# Mutating a nanobody against ketosteroid isomerase

The target is a bacterial ketosteroid isomerase: MTQRYNTPQEAEDAFYDALEEGDLQQLLSVWAEADDICCMLPMYPLLQGRQGVTDVFTQLFSQGHGVALAISHLSWIQTDDIAIHQVEETIQVLPADTPPPPPFYGTNIYRKDNTGWRLIVHQNAPTPPPPPPEFVMPE

The starting nanobody, numbered sequentially rather than by an antibody scheme: EVQLVESGGGVVQPGGSLRLSCVASRILVSLSDMAWYRQTPGNQRDWLATIFSKGSTLYADSVKGRFTVSRDNAKNTVYLQMNSLRPEDTALYYCRDVTYRYWGQGTLVTVSS

A model of the two together, with the target as the first chain:
């Protein structure tokens, strides 16, 4: 890794920039060089380690382009060496007559080490469904 | 096309103050997380401050207590109030829409006697 991220905000910028550009090398440079990193996407198994993260983004970029996302921050938690950003992610580029999908929640966890801030967890989850018509337990 | 236009940069003596403005077009600053960055030659952009769409703010340690980010939704403008300026604050200052990932062109601040 040749680039240092001095804040989790800068690591997050780099993550979403690389994701938008479909730049696998730059994307992987944001992730920590560690075995305990993971990526959790809806309907996918947990993908762990550098190889797991590489595999998921290789597949994501397999159509030859990245994914442009709007991000809105819901919360920030930061200690001296851990940062947790909770975001909403919304796909920005759609065919002209395609209705926009709902946003996904994102949880991004960054860890500071002697190389700077690096991404260690990226997790998406669907946004909440509408409330059920009156909560009913099965009888 | 979204545009972010910074202004208010200039030359100021150490200890002085400046207020930077960032006027947005084709987006509403009230619906975005907006941030200020700065860059010196040969270096990457450094994050300074964010004002979230919900109105809360967050600052880098290097500027806490000296810089204040704010916005005026009626003018679709984000501000950076910079007080107690130091020579190391000399940089090109950028406004960013963090939500939709746009950069302004930058405004130069020079702190020198």
């Amino acid at each position: 890794m040749t680039q240092r991220y001095n804040t989790p905000q800068e690591a997050e910028d780099a993550f979403y920039d690389a994701l938008e550009e479909g730049d696998l090398q730059q994307l992987l440079s944001v992730w920590a060089e560690a075995d305990d990193i993971c990526c959790m996407l809806p309907m996918y198994p947990l993908l762990q380690g550098r190889q797991g993260v590489t595999d998921v983004f290789t597949q994501l970029f397999s159509q030859g382009h990245g994914v442009a996302l709007a991000i809105s921050h819901l919360s920030w938690i930061q200690t001296d060496d851990i940062a947790i950003h909770q975001v909403e992610e919304t796909i920005q580029v759609l065919p002209a007559d395609t209705p926009p999908p709902p946003p996904f929640y994102g949880t991004n966890i960054y860890r500071k080490d002697n190389t700077g801030w690096r991404l260690i967890v990226h997790q998406n989850a669907p946004t909440p469904p509408p409330p059920p018509p009156e909560f009913v337990m099965p009888e | 096309e979204v545009q972010l236009v910074e202004s208010g940069g200039g030359v100021v003596q150490p200890g002085g103050s400046l207020r930077l403005s960032c006027v947005a077009s084709r987006i509403l600053v009230s619906l975005s997380d907006m941030a200020w960055y700065r860059q010196t030659p040969g270096n990457q952009r450094d994050w300074l401050a964010t004002i979230f769409s919900k109105g809360s703010t967050l600052y880098a340690d290097s500027v806490k207590g000296r810089f204040t980010v704010s916005r005026d939704n009626a003018k679709n403008t984000v501000y950076l109030q910079m007080n107690s300026l130091r020579p190391e604050d000399t940089a090109l200052y950028y406004c960013r829409d963090v939500t939709y990932r746009y950069w302004g062109q930058g405004t130069l601040v020079t702190v020198s006697s």

All structures and outcomes here are computed predictions, unconfirmed by experiment.

## Asp33 to Ser, Phe52 to Thr

In the starting nanobody, our first reference, Asp33 in CDR1 hydrogen-bonds to the side chain and backbone of target His73. Phe52 in CDR2 rests against target His73 and Trp76.

Predicted affinity decreases. Ser33 keeps the hydrogen bonds, but Thr52 reaches only Trp76. Despite new packing by binder Thr50 and Thr99, losing the aromatic ring or the negative charge may be costly.

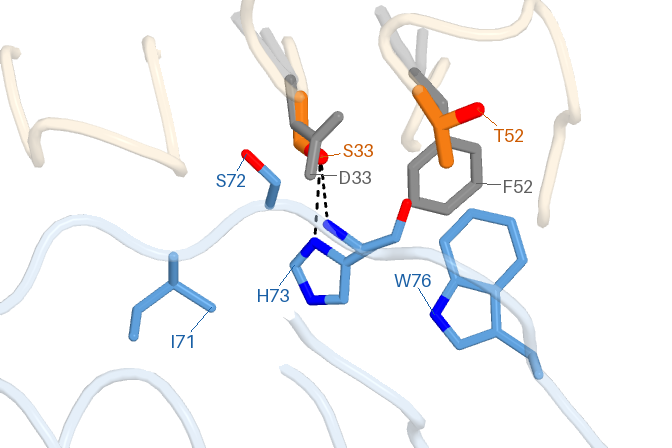
Asp33 to Ser and Phe52 to Thr near His73 and Trp76, with old side chains gray, new ones orange and target residues blue. The close-ups each come from a single predicted structure, whose polar contacts are dashed; the text goes by what most predictions agree on, which may be fewer bonds.

## Asp33 to Asn, Leu58 to Phe, Arg101 to Tyr

Asp33 holds target His73, and Leu58 in CDR2 touches target Trp76. Arg101 in CDR3 lies against target Tyr16 and forms salt bridges with Asp17 and Glu20.

This design ranks far worse, with no reliable placement on the target. Tyrosine cannot form salt bridges, a plausible cause, though any of the mutations could contribute.

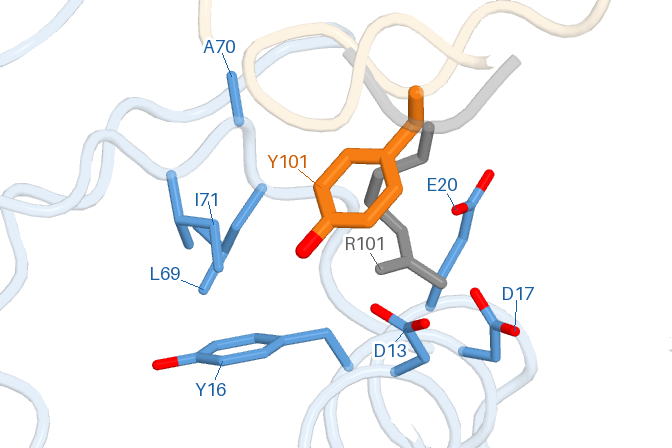
Arg101 to Tyr near target Tyr16, Asp17 and Glu20.

## Asp33 to Gln, Arg101 to Phe

Both mutations remove a charge, one facing target His73 and the other facing target Asp17 and Glu20.

A much weaker binder is expected, and its position is uncertain. Glutamine may be too long for the His73 hydrogen bonds, while phenylalanine offers the acids no partner.

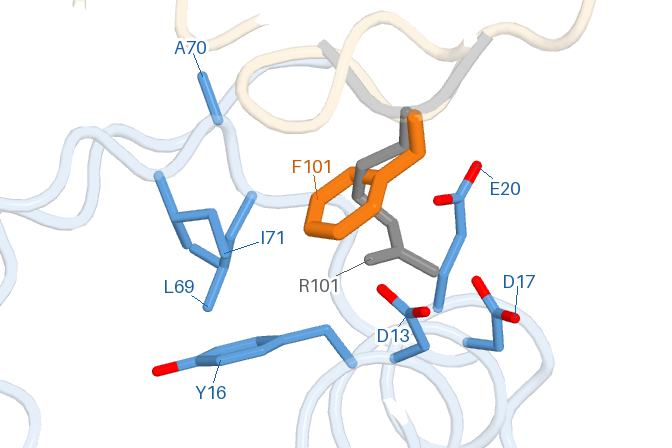
Arg101 to Phe, overlaid on the reference pose, near target Asp17 and Glu20.

## Val98 to Trp, Thr99 to Ser

In CDR3, Val98 grazes target Ile71 and His73. Thr99 sits against target Ile71 and hydrogen-bonds to its backbone, partly through its own backbone.

Predicted affinity falls sharply, and no dependable complex emerges. Bulky tryptophan may disrupt the backbone pairing, and serine lacks threonine's methyl group for packing.

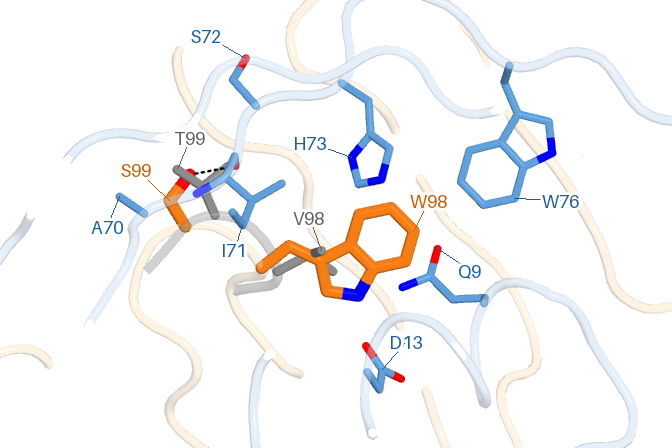
Val98 to Trp and Thr99 to Ser near target Ile71 and His73.

## Phe52 to Asn, Lys54 to Asn, Leu58 to Met

In CDR2, Phe52 contacts target His73 and Trp76, Lys54 hydrogen-bonds to the backbone of target Leu74, and Leu58 touches Trp76.

The design ranks better and becomes the reference. Asn52 hydrogen-bonds to the His73 backbone while still touching Trp76, and flexible Met58 reaches both Trp76 and target Gln78. Binder Asp33 and Thr50 add packing against target Ser72 and Trp76, respectively. Together these gains seem to outweigh the hydrogen bond lost at position 54.

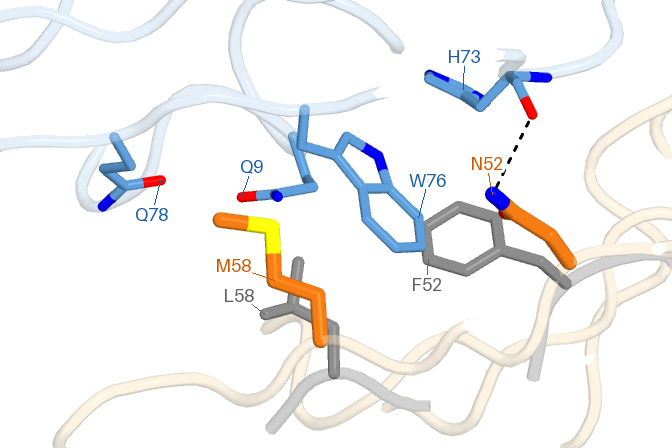
Phe52 to Asn and Leu58 to Met near target His73, Trp76 and Gln78.

## Asp33 to Lys, Thr57 to Gly

Asp33 now touches target Ser72 as well as His73, while Thr57 in CDR2 only brushes target Trp76.

Predicted affinity decreases greatly, leaving the binding mode unresolved. Long, positive lysine probably cannot reproduce aspartate's hydrogen bonds, and glycine may loosen CDR2.

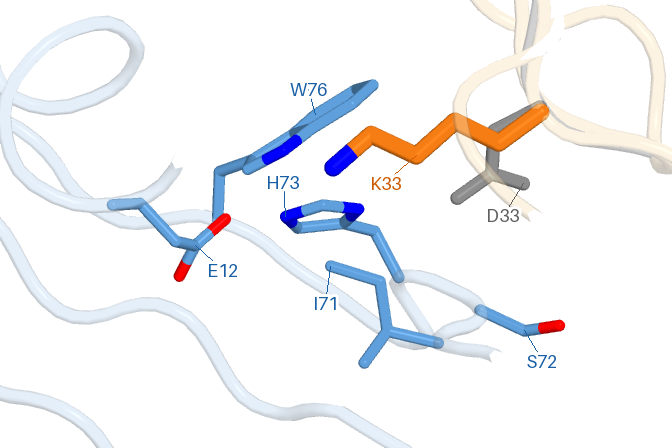
Asp33 to Lys, overlaid on the reference pose, near target Ser72 and His73.

## Asn52 to Val, Arg101 to Pro

Asn52 bridges target His73 and Trp76, and Arg101 pairs with target Asp17 and Glu20.

This combination ranks worse. The nanobody adopts another pose, with Val52 on target Pro102 and Pro101 against target Leu60, His65 and Val67. Neither new side chain can make the old polar contacts, which may explain the move.

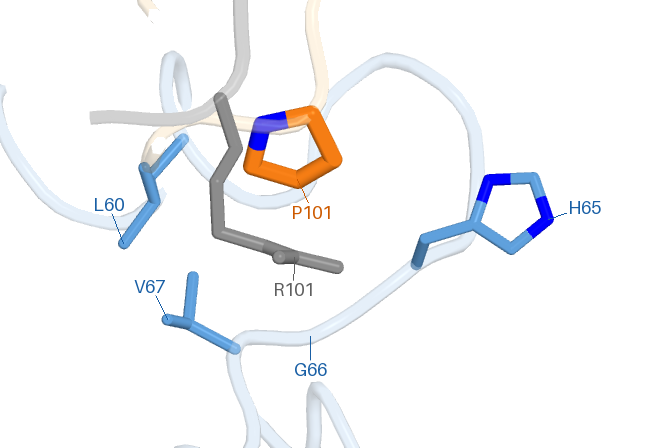
Arg101 to Pro, with the old binder overlaid on the new pose, near target Leu60, His65 and Val67.

## Asp33 to Ser, Val98 to Arg

Asp33 contacts target Ser72 and His73, whereas Val98 only skims target Ile71 and His73.

The result is expected to be a far weaker binder. Arg98 touches target Gln9 and gains salt bridges with Glu12 and Asp13, but Ser33 loses the His73 hydrogen bonds. Serine kept them in the first design, so arginine may be displacing this region. New salt bridges do not guarantee a gain.

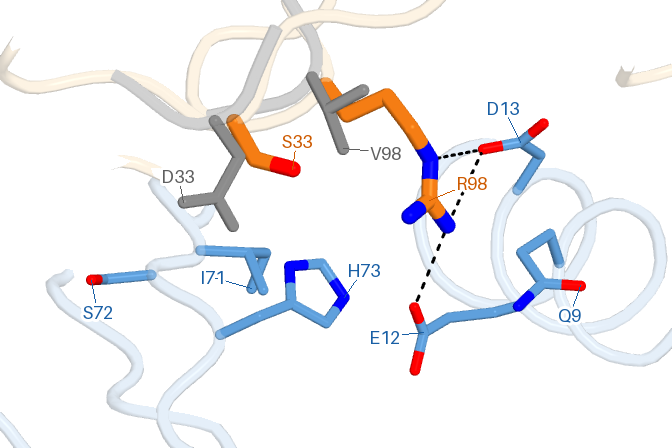
Asp33 to Ser and Val98 to Arg near target Glu12, Asp13 and His73.

## Ser30 to Arg, Gly55 to Asp

Neither Ser30 in CDR1 nor Gly55 in CDR2 touches the target consistently.

Predicted affinity increases, and both mutations enter the reference. The new residues make no lasting contact either, so the interface does not explain the gain.

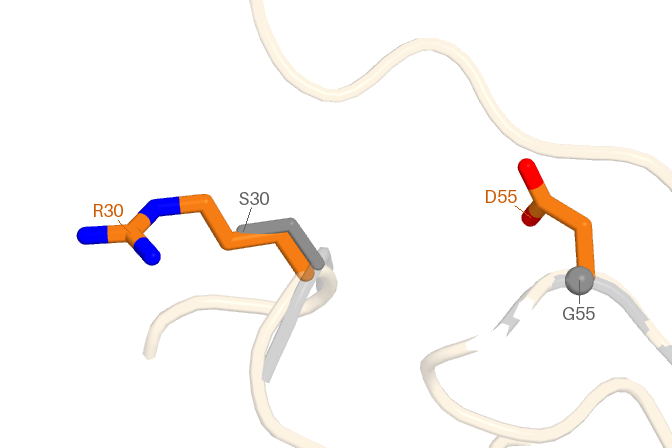
Ser30 to Arg and Gly55 to Asp, with no target residue close enough to draw.

## Thr50 to Tyr, Arg96 to Glu, Tyr100 to Phe

Thr50 in CDR2 lies against target Trp76. In CDR3, Arg96 forms salt bridges with target Asp13 and Asp17, and Tyr100 rests on target Ala70 and Gln92.

The design ranks much worse and cannot be placed with confidence. Repulsion between Glu96 and the aspartates is a likely cause, although Tyr50 could also crowd Trp76.

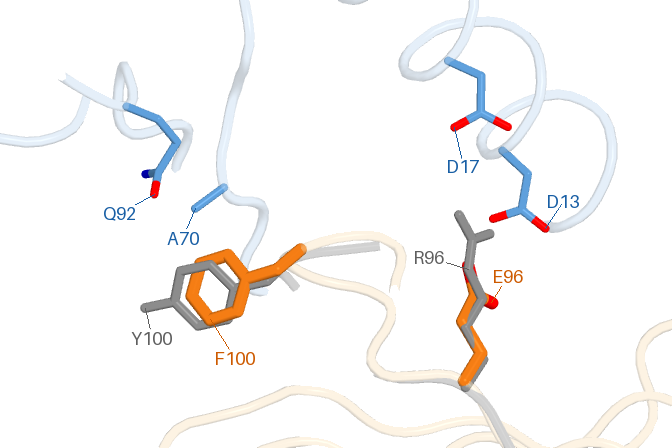
Arg96 to Glu and Tyr100 to Phe, overlaid on the reference pose, near target Asp13, Asp17, Ala70 and Gln92.

## Thr57 to Met, Arg101 to Tyr

Thr57 sits at the fringe of target Trp76. Arg101 contacts target Tyr16, Asp17 and Glu20, and in this reference also hydrogen-bonds to the Leu69 backbone.

Predicted affinity drops steeply. Met57 remains peripheral, and Tyr101 holds Leu69 but loses the salt bridges. Binder Arg96 also releases Asp17, and framework Gln44 loses its hydrogen bond to target Arg4. The missing charge at 101 is the likeliest explanation.

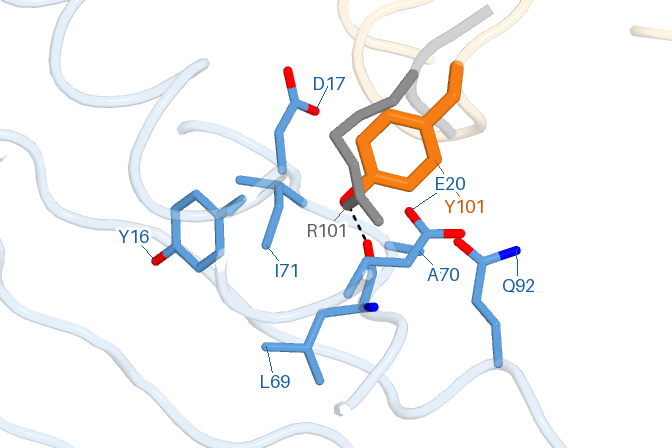
Arg101 to Tyr near target Asp17, Glu20 and Leu69.

## Asp33 to Leu, Thr99 to Glu

Asp33 and Thr99 grip the same target strand, at Ser72 and His73 and at Ala70 and Ile71, respectively.

Expected binding is much weaker, with no trustworthy pose. Leucine's side chain cannot hydrogen-bond, and glutamate probably suits the nonpolar Ala70 and Ile71 poorly.

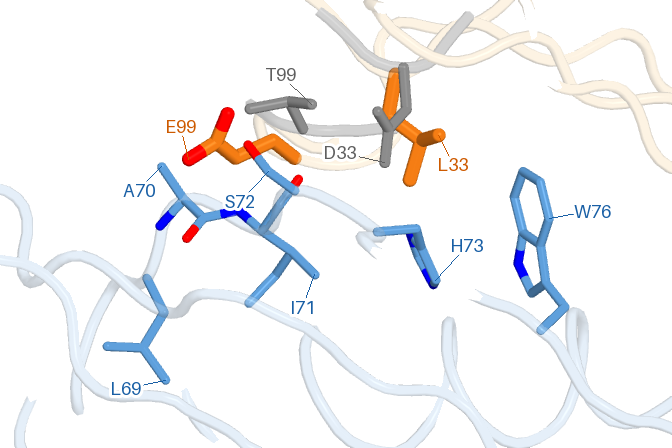
Asp33 to Leu and Thr99 to Glu, overlaid on the reference pose, near target Ile71 and His73.

## Asp33 to Arg, Ser56 to Lys, Thr99 to Ile

Asp33 and Thr99 hydrogen-bond to target His73 and Ile71, while Ser56 in CDR2 grazes target Trp76.

This design ranks far below the reference, and its orientation is unclear. Arginine may be too large at 33, and isoleucine lacks the hydroxyl that likely binds the Ile71 backbone.

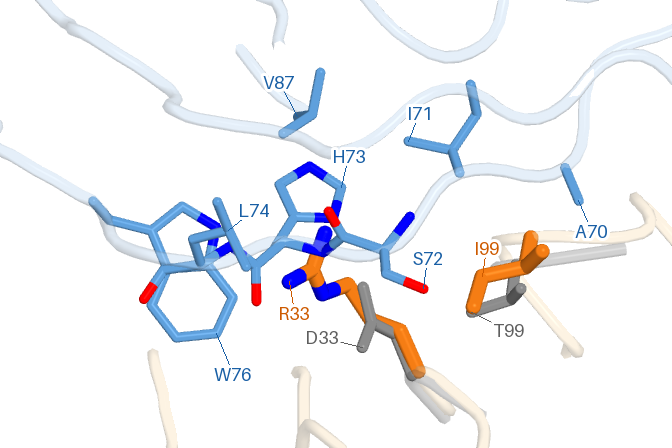
Asp33 to Arg and Thr99 to Ile, overlaid on the reference pose, near target Ile71 and His73.

## Asp33 to Leu, Ser56 to Asn, Arg101 to Pro

Ser56 makes little contact with target Trp76, but Asp33 binds target His73 and Arg101 binds target Asp17 and Glu20.

Predicted affinity decreases markedly, and the model finds no convincing arrangement. Removing polar anchors from both CDR1 and CDR3 probably accounts for this.

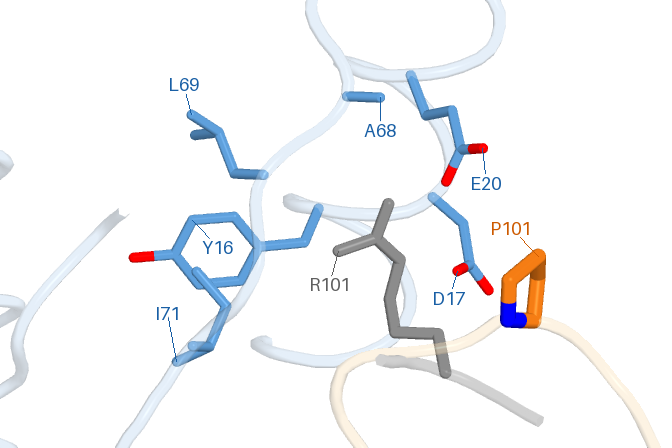
Arg101 to Pro, overlaid on the reference pose, near target Asp17, Glu20 and Leu69.

## Thr99 to Ile, Arg101 to Leu

Thr99 pairs with target Ile71, and Arg101 links target Leu69 to Asp17 and Glu20.

A much weaker binder is predicted, again without a settled pose. Hydrocarbon side chains apparently cannot replace the hydroxyl and charge in this part of CDR3.

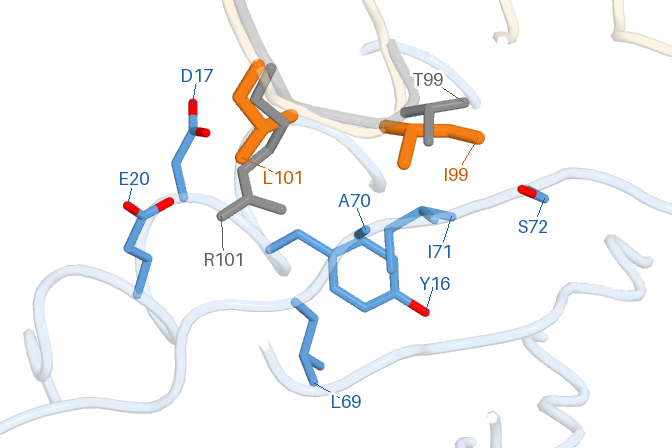
Thr99 to Ile and Arg101 to Leu, overlaid on the reference pose, near target Asp17, Glu20 and Ile71.

## Leu28 to Pro, Val98 to Ile

Leu28 in CDR1 has no stable target contact, and Val98 lightly touches target Ile71 and His73.

This design ranks better and becomes the reference. Pro28 stays off the target, while Ile98 adds only a faint contact with target Gln9. Slightly fuller packing or a stiffer CDR1 could help, but the contacts reveal little.

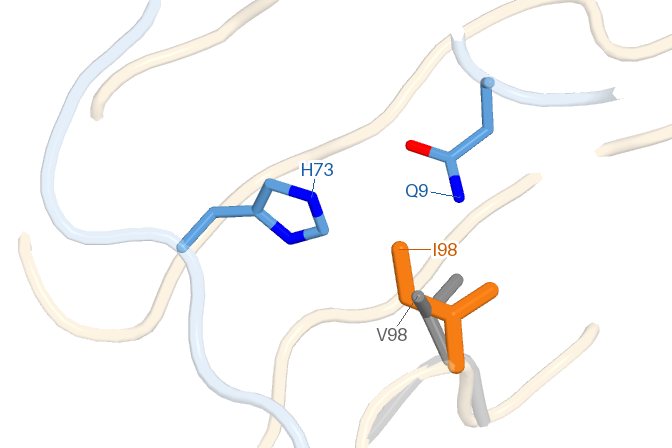
Val98 to Ile near target Gln9 and His73.

## Tyr100 to Leu, Arg101 to Val

Tyr100 covers target Ala70 and Gln92, and Arg101 engages target Asp17, Glu20 and Leu69.

Predicted affinity decreases substantially, and the complex is poorly defined. Valine cannot pair with the acids, and leucine may cover less surface than tyrosine.

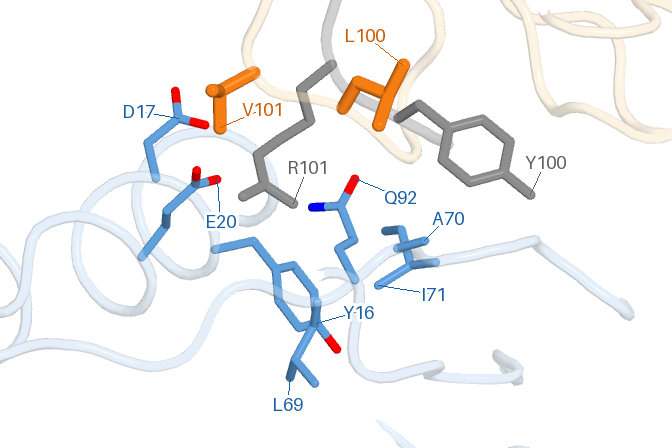
Tyr100 to Leu and Arg101 to Val near target Asp17, Glu20, Ala70 and Gln92.

## What the predictions favor

The best design combines Leu28 to Pro, Ser30 to Arg, Phe52 to Asn, Lys54 to Asn, Gly55 to Asp, Leu58 to Met and Val98 to Ile. It ranks far better than the start, with a confidently modelled interface.

Its sequence is: EVQLVESGGGVVQPGGSLRLSCVASRIPVRLSDMAWYRQTPGNQRDWLATINSNDSTMYADSVKGRFTVSRDNAKNTVYLQMNSLRPEDTALYYCRDITYRYWGQGTLVTVSS

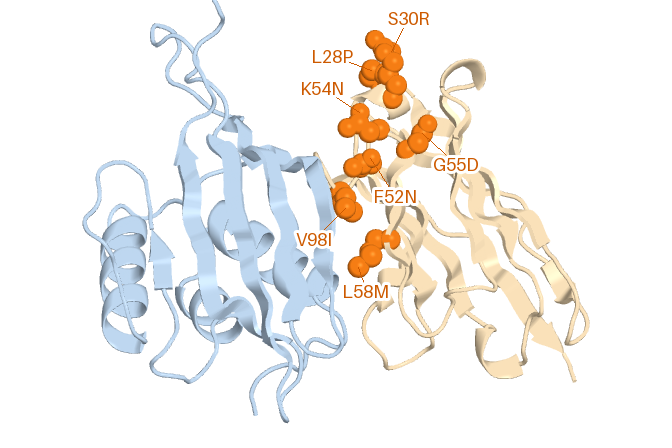
The final complex, with the target pale blue, the binder pale orange and mutated side chains as orange spheres.

The predictions favor positive charge against the target's acidic helix, with binder Arg96 facing Asp13 and Arg101 facing Asp17 and Glu20. Along the neighboring target strand, they favor short hydrogen-bonding side chains: Thr99 at Ile71, and Asp33 and Asn52 at His73. Binder Thr50 and Met58 pack around target Trp76, Tyr100 covers target Ala70 and Gln92, and a modest hydrophobic residue suits position 98. Framework Tyr37, Gln44 and Trp47, never varied, contact the target's N-terminal region.

The modelled outcomes argue against replacing either anchoring arginine, Asp33 or Thr99, and against a large residue at 98. Because every design changes several residues, these preferences are inferred from combinations.